Designing a minibinder for an AfsR/SARP family regulator

Our starting design is a 65-residue minibinder whose three helices all rest against the target, an AfsR/SARP family transcriptional regulator from Micromonosporaceae, or possibly one domain of it. Every structure and outcome here is computed, and none is measured in an experiment.

The target sequence: MTVQFRVLGPPEVVRNGRVVPLGGPKQQALLALFLLRPNRFVAAGWLVDALWDARPPASAQTTLRTYVAGLRRAVEPQRSHREPARVLRSHPRGYELRVDADAVDADGVLGG

The starting binder: MTEKEKRMIEIFKRLVKMPLKGSYKTEESIDEFARLLKEGIAEDPKNAGVIKAVEKQAEKKKKQL

Computed backbone of the complex, before any changes:
């Protein structure tokens, strides 16, 4: 049970050899933004500015939270609801995507 | 916004446009994609291992062309 990230082309999450659907272009762009700053705090405001080219809609913060929730489900297996988020962490004003070096190398992924 | 944050947004904008142009499907475009991504990641030296992984993925994708 492994989670891997593809970064060269459309960004993708791969779990157990299969691409996990992320949704539309904004959700894919969100993954790209996290992969550009892996293992670091990423401010929610910065994500909003990047996703909407500094012209965010009134609902941007709520929409971002929805996108983050979807991405979290993609990168974190449904093991236990009592365990804290370990891959896509939430902080008071932002998030952090944990990316191990071997998680970027999607060796042996077939079809996906 | 800091200069690093502005630079990261510029890199992001370039990275998002490359798939729309279909330009990630040649060796040259894969190398350019990898170069931009590593430039962003290299702003934090603790991610040196991630940078090496990006290099490995780039070579692998070029072999799949």
């Amino acid at each position: 049970m492994t989670v891997q990230f593809r970064v060269l082309g459309p960004p993708e999450v791969v779990r157990n050899g299969r691409v996990v659907p992320l949704g539309g272009p904004k959700q894919q762009a969100l993954l790209a933004l996290f992969l550009l700053r892996p293992n670091r705090f990423v401010a929610a405001g910065w994500l909003v500015d990047a996703l909407w080219d500094a012209r965010p809609p009134a609902s941007a913060q709520t929409t971002l939270r929805t996108y983050v929730a979807g991405l979290r489900r993609a990168v974190e297996p449904q093991r236990s609801h009592r365990e804290p988020a370990r891959v896509l962490r939430s902080h008071p004003r932002g998030y952090e995507l944990r990316v191990d070096a071997d998680a970027v190398d999607a060796d042996g992924v077939l079809g996906g | 916004m800091t200069e690093k944050e502005k630079r990261m947004i510029e890199i992001f904008k370039r990275l998002v446009k490359m798939p729309l142009k279909g330009s990630y499907k040649t060796e040259e475009s894969i190398d350019e994609f990898a170069r931009l991504l590593k430039e962003g990641i290299a702003e934090d030296p603790k991610n040196a291992g991630v940078i090496k992984a990006v290099e490995k993925q780039a070579e692998k994708k070029k072999k799949q062309l």

Residues belong to the binder unless I assign them to the target. Helix 1 lays M8, I9, F12 and L15 across a hydrophobic patch that includes target L33, L36 and W46. Helix 2 meets the target loop at V7 and L8, and helix 3 reaches both that loop and target V104 and D105. This design begins as the current lead, the one we edit and compare against.

After L37W+V50F+K56R, does predicted binding go down? No, it goes up, and this becomes the current lead. In helix 2, W37 keeps leucine's contacts with target V7 and L36, adds A32 and L35, and hydrogen-bonds to the V7 backbone. In helix 3, F50 rests on target L35, P38 and V104, where valine hardly reached, and R56 forms a salt bridge with target D105. Larger side chains probably fill spare room, though we cannot credit any one replacement.

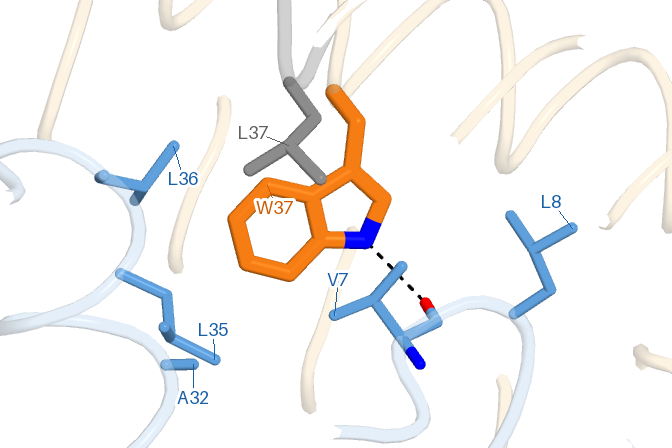
L37W beside target V7, A32, L35 and L36, with the old side chain gray, the new one orange and target residues blue. In every panel, a dashed line is a polar contact in that particular model; the discussion ignores those that don't recur across predictions.

How does P19N+A34R compare with the current lead? It is predicted to bind far more weakly. Proline in helix 1 sat against target G9 and P10, whereas asparagine only grazes the surface. R34 in helix 2 reaches target V109, but the binder shifts and W37 loses its hydrogen bond. Either replacement might unseat it.

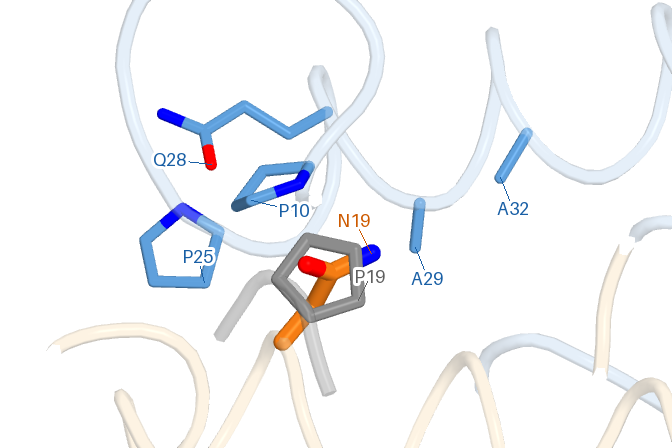
P19N near target P10, P25, Q28 and A29.

True or false: F12N+F33E+R56L makes a weaker binder? True, the prediction is weaker. N12 hydrogen-bonds to the backbone of target A29 but loses the ring's contact with A50. E33 in helix 2 still touches target L8, while L56 gives up the salt bridge. Polar groups are costly to bury, so they may be poor substitutes for these two rings.

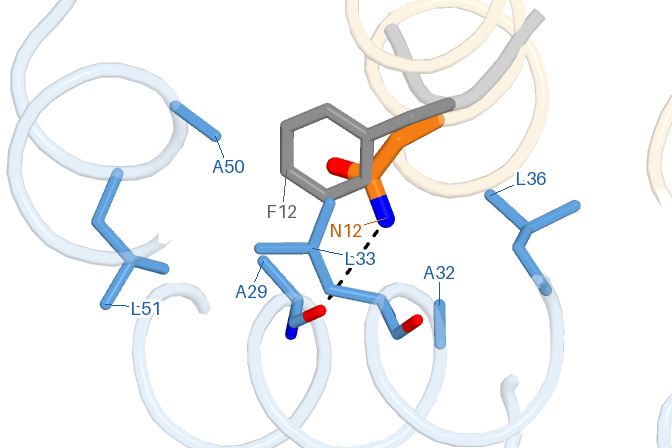
F12N among target A29, L33, L36 and A50.

What is the outcome of F12Y+I30A+R56K? A large drop in predicted binding. Y12 keeps target L33 but loses A29 and A50, position 30 in helix 2 remains peripheral, and K56 has no lasting partner. The binder also moves, perhaps because tyrosine's hydroxyl fits the hydrophobic patch poorly.

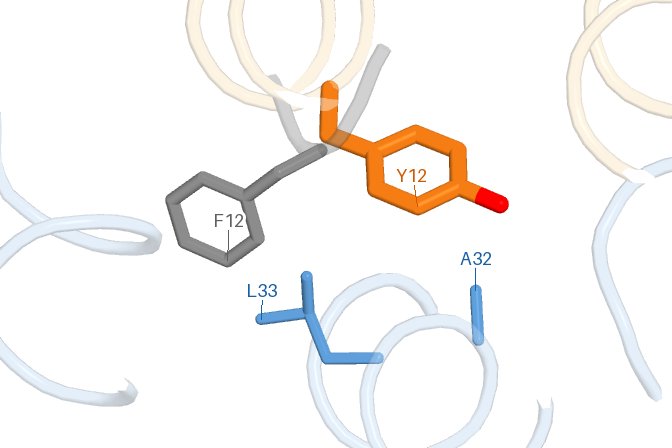
F12Y beside target A32 and L33.

Does predicted binding fall after A53L+R56Y+Q64E? Yes, it falls. All three lie in helix 3. L53 adds target L110 to its contact with V104, but neither Y56 nor E64 holds the target steadily. Losing the charge pair with target D105 plausibly outweighs the extra packing.

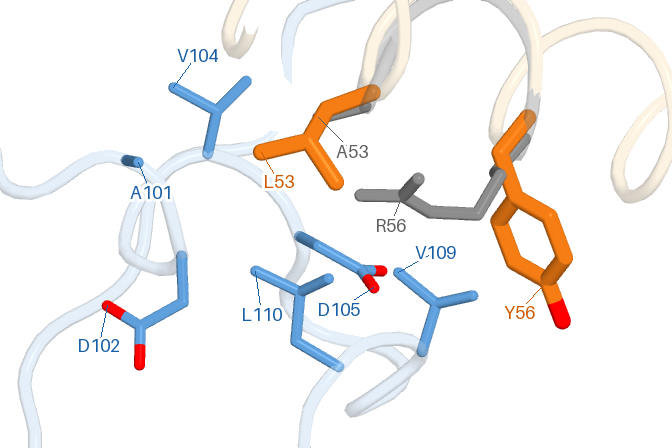
A53L and R56Y near target V104, D105 and L110.

How would you expect F33M+V54D to compare? Its modelled binding is far weaker. F33 covered target L8 and G9, and V54 in helix 3 lay just beside target V7 and L8. The new design cannot be placed reliably, so we have no new contacts to read. A negative charge beside those nonpolar residues is one suspect.

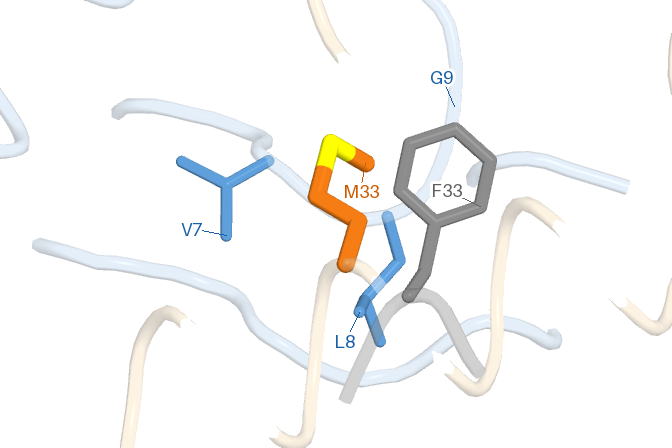
F33M beside target V7, L8 and G9.

Is it true that I30R+A53E weakens predicted binding? It is. R30 now reaches target L8 and G9, while position 53 trades target V104 for A101. The binder shifts, costing P19 its loop contacts and W37 its hydrogen bond. Long, charged side chains may be hard to accommodate here.

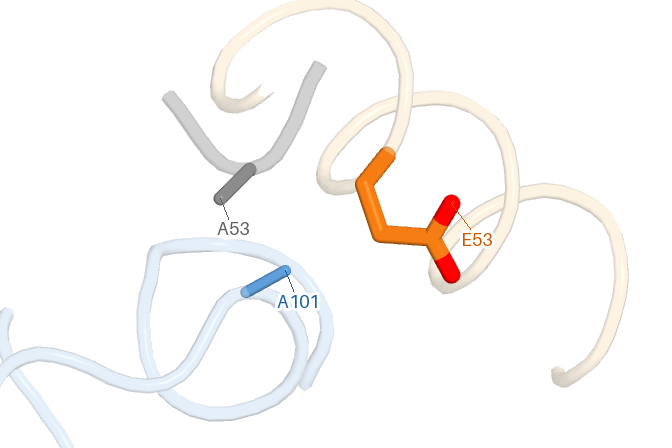
A53E beside target A101.

What comes of F50Q+K61R? A reduction in expected binding. Q50 hydrogen-bonds to the backbone of target V99 but abandons the ring's contacts with L35, P38 and V104. Farther along helix 3, R61 exchanges packing against target L8 for a bond to its backbone. The lost hydrophobic cover seems the likelier cause.

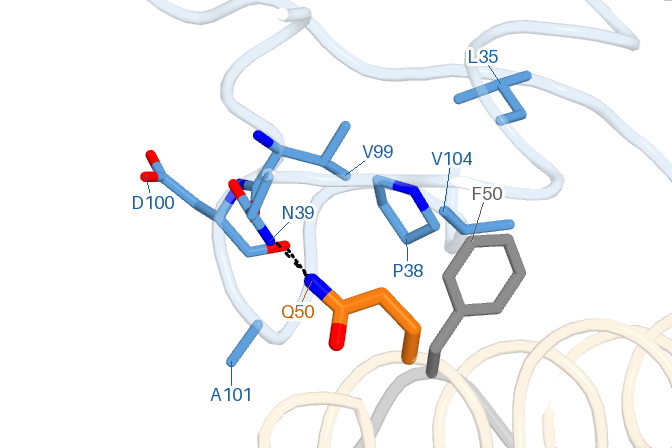
F50Q among target L35, P38, V99 and V104.

With I9F+W37Y+K60R, does predicted binding go down? Yes, it does. F9 leaves target W46 and touches D49 and A50. Y37 loses target A32 and moves its backbone hydrogen bond from V7 to L35. R60 in helix 3 gains salt bridges with target D105 and D107, which apparently cannot make up for losses elsewhere.

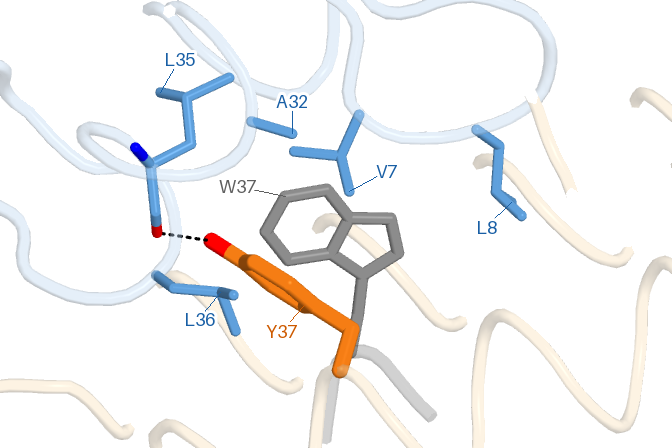
W37Y among target V7, A32, L35 and L36.

How does I9Q+K61R measure up? It is predicted to bind more tightly, and both replacements join the current lead. Q9 only brushes the target, where isoleucine lay against W46 and A50. R61 keeps lysine's contact with target L8 and adds a backbone hydrogen bond, despite the positive target R6 nearby. Elsewhere, E43 gains salt bridges with target R37 and R40. These polar contacts may explain the gain, but K61R also appeared in a losing design, so it is no guarantee.

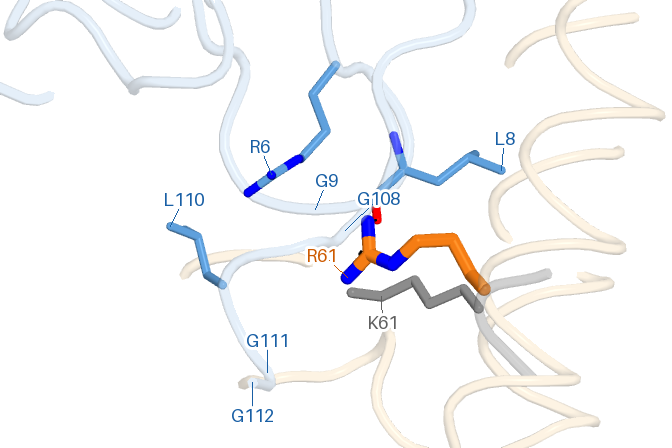
K61R near target R6, L8 and G9.

True or false: F12M+F33M+W37Y weakens the binder? False, predicted binding barely shifts, and we keep the current lead. M12 still touches target L33 and A50, and M33 still touches target L8. This time Y37 retains all of tryptophan's packing partners and hydrogen-bonds to the backbone of target A32. Preserving hydrophobic bulk seems enough in this combination.

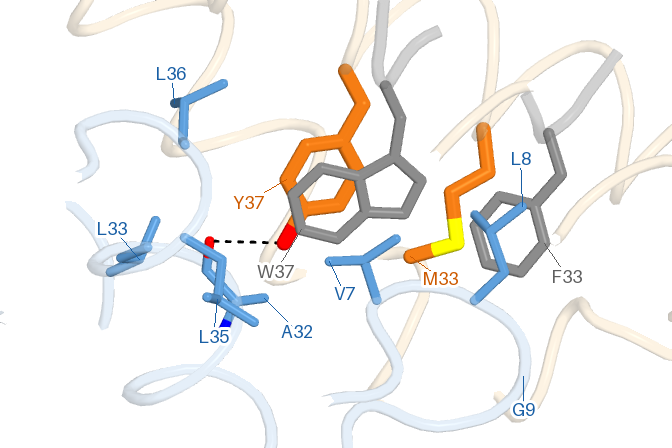
W37Y and F33M near target V7, L8, A32 and L36.

What does Q9S+A58N do? It sharply reduces predicted binding. Both original residues touched the target only lightly, and neither S9 nor N58, in helix 3, finds a stable partner. The binder shifts and P19 leaves target G9 and P10. The edited residues' own contacts do not explain so large a loss.

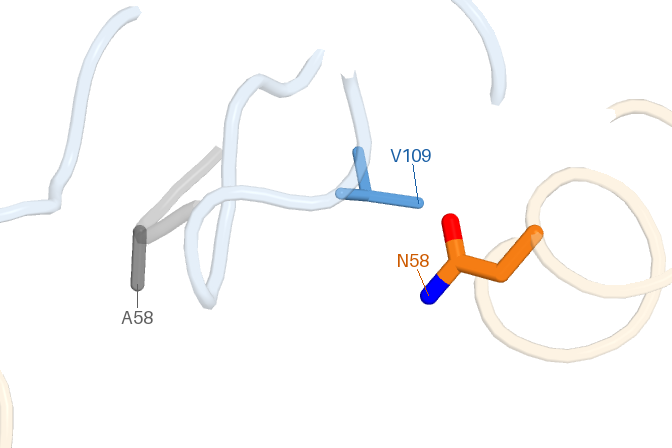
A58N with target V109.

After E43Q+F50D, does predicted binding drop? Yes, steeply, and no dependable bound arrangement emerges. E43, in a binder loop, paired with target R37 and R40, while F50 covered target P38, V99, A101 and V104. Removing one useful charge and putting another on a largely nonpolar patch could both hurt.

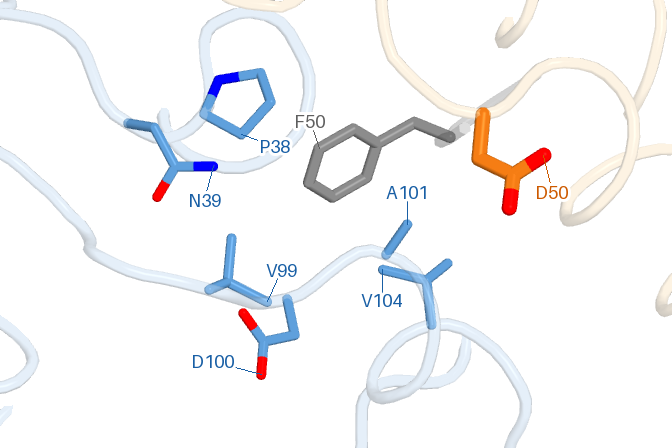
F50D among target P38, V99, A101 and V104.

How does L15G+W37F bind compared with the current lead? More weakly, by prediction. G15 all but loses leucine's contact with target L36, and glycine may also loosen helix 1. F37 still touches target V7, L35 and L36, but misses A32 and has no side-chain donor for the bond to V7.

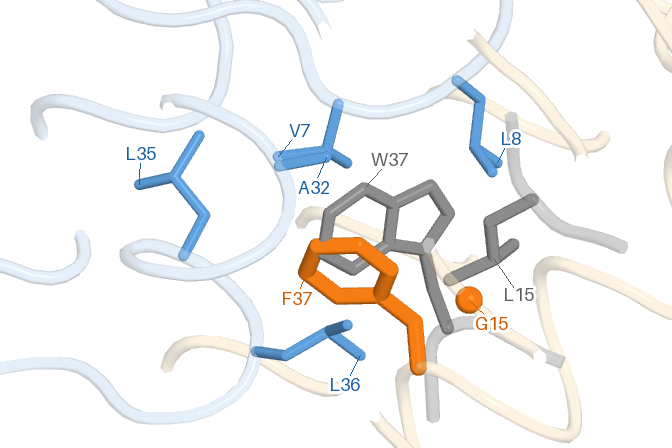
W37F and L15G near target V7, A32, L35 and L36.

Is it true that M8Q+A34N makes a weaker binder? Yes, much weaker in the prediction. M8 lay against target L36 and W46, and A34 against target L8. Two nonpolar contacts become amides, a plausible cause, although the new placement is too uncertain to check.

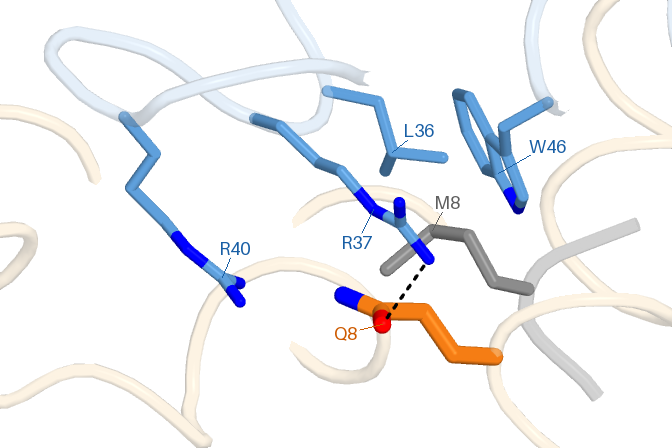
M8Q near target L36, R37 and W46.

What is the result of P19Q+R56N+Q57W? A large reduction in computed binding, with the binder displaced. Position 19 moves from target G9 and P10 to P11, and N56 loses an already faint contact. In helix 3, W57 still touches target L8 but lacks glutamine's hydrogen bonds to the V7 and L8 backbone, which may have anchored this helix.

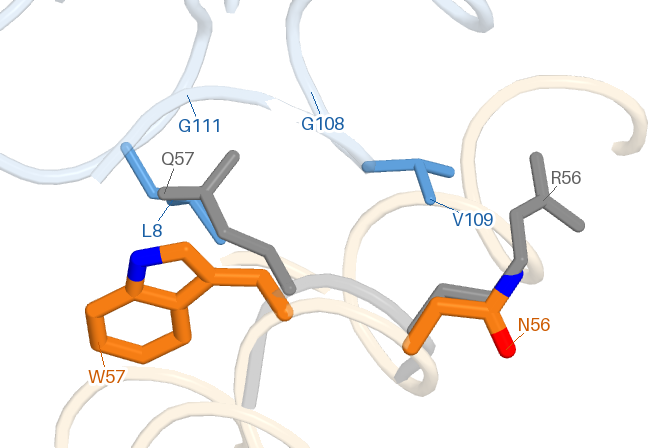
Q57W and R56N near target L8, G108 and V109.

Does predicted binding go down after M8R+P19I? No, it rises, and this becomes the current lead. R8 gives up packing against target L36 and W46 and sits near the like-charged target R37, which looks unhelpful. But I19 trades target G9 and P10 for P11, Q28 and A29. Along helix 1, V16 gains target L33, L20 gains target P25, and F12 moves to target W46. This repacking probably drives the gain, though neither replacement is tested alone.

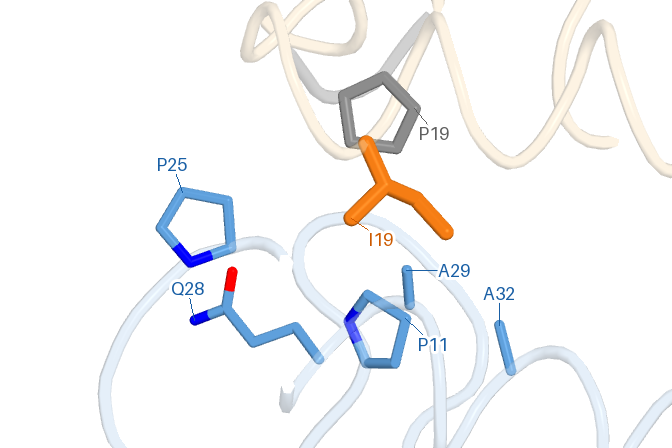
P19I near target P11, P25, Q28 and A29.

That design is the best overall. It carries M8R+I9Q+P19I+L37W+V50F+K56R+K61R and is predicted to bind far better than the start, in a confidently modelled complex.

Its sequence: MTEKEKRRQEIFKRLVKMILKGSYKTEESIDEFARLWKEGIAEDPKNAGFIKAVERQAEKRKKQL

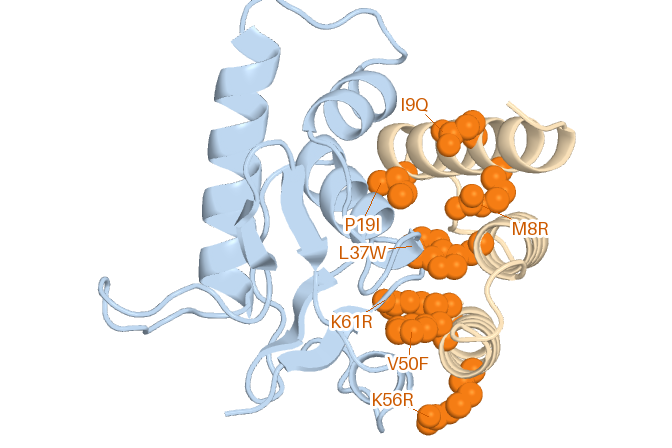
The final complex, with the target pale blue, the binder pale orange and side chains that differ from the start as orange spheres.

So what does this target want? The predictions favor a large aromatic at binder position 37, against target V7, A32, L35 and L36: tryptophan, or tyrosine in some combinations. They favor phenylalanine at 50, over target P38 and V104, and hydrophobic side chains at 12, 15, 19 and 33. Around that core, the best design uses Q57 and R61 to hydrogen-bond to the target backbone around L8, and R56 to pair with target D105.

The predictions disfavor designs that put polar or charged groups at 12, 19, 33, 34, 50 or 54, enlarge A53, strip L15 to glycine or replace Q57 with tryptophan. Because the replacements come in groups, each warning is an inference. Taken together, they suggest protecting the hydrophobic fit first, since a new hydrogen bond or salt bridge often fails to repay its loss.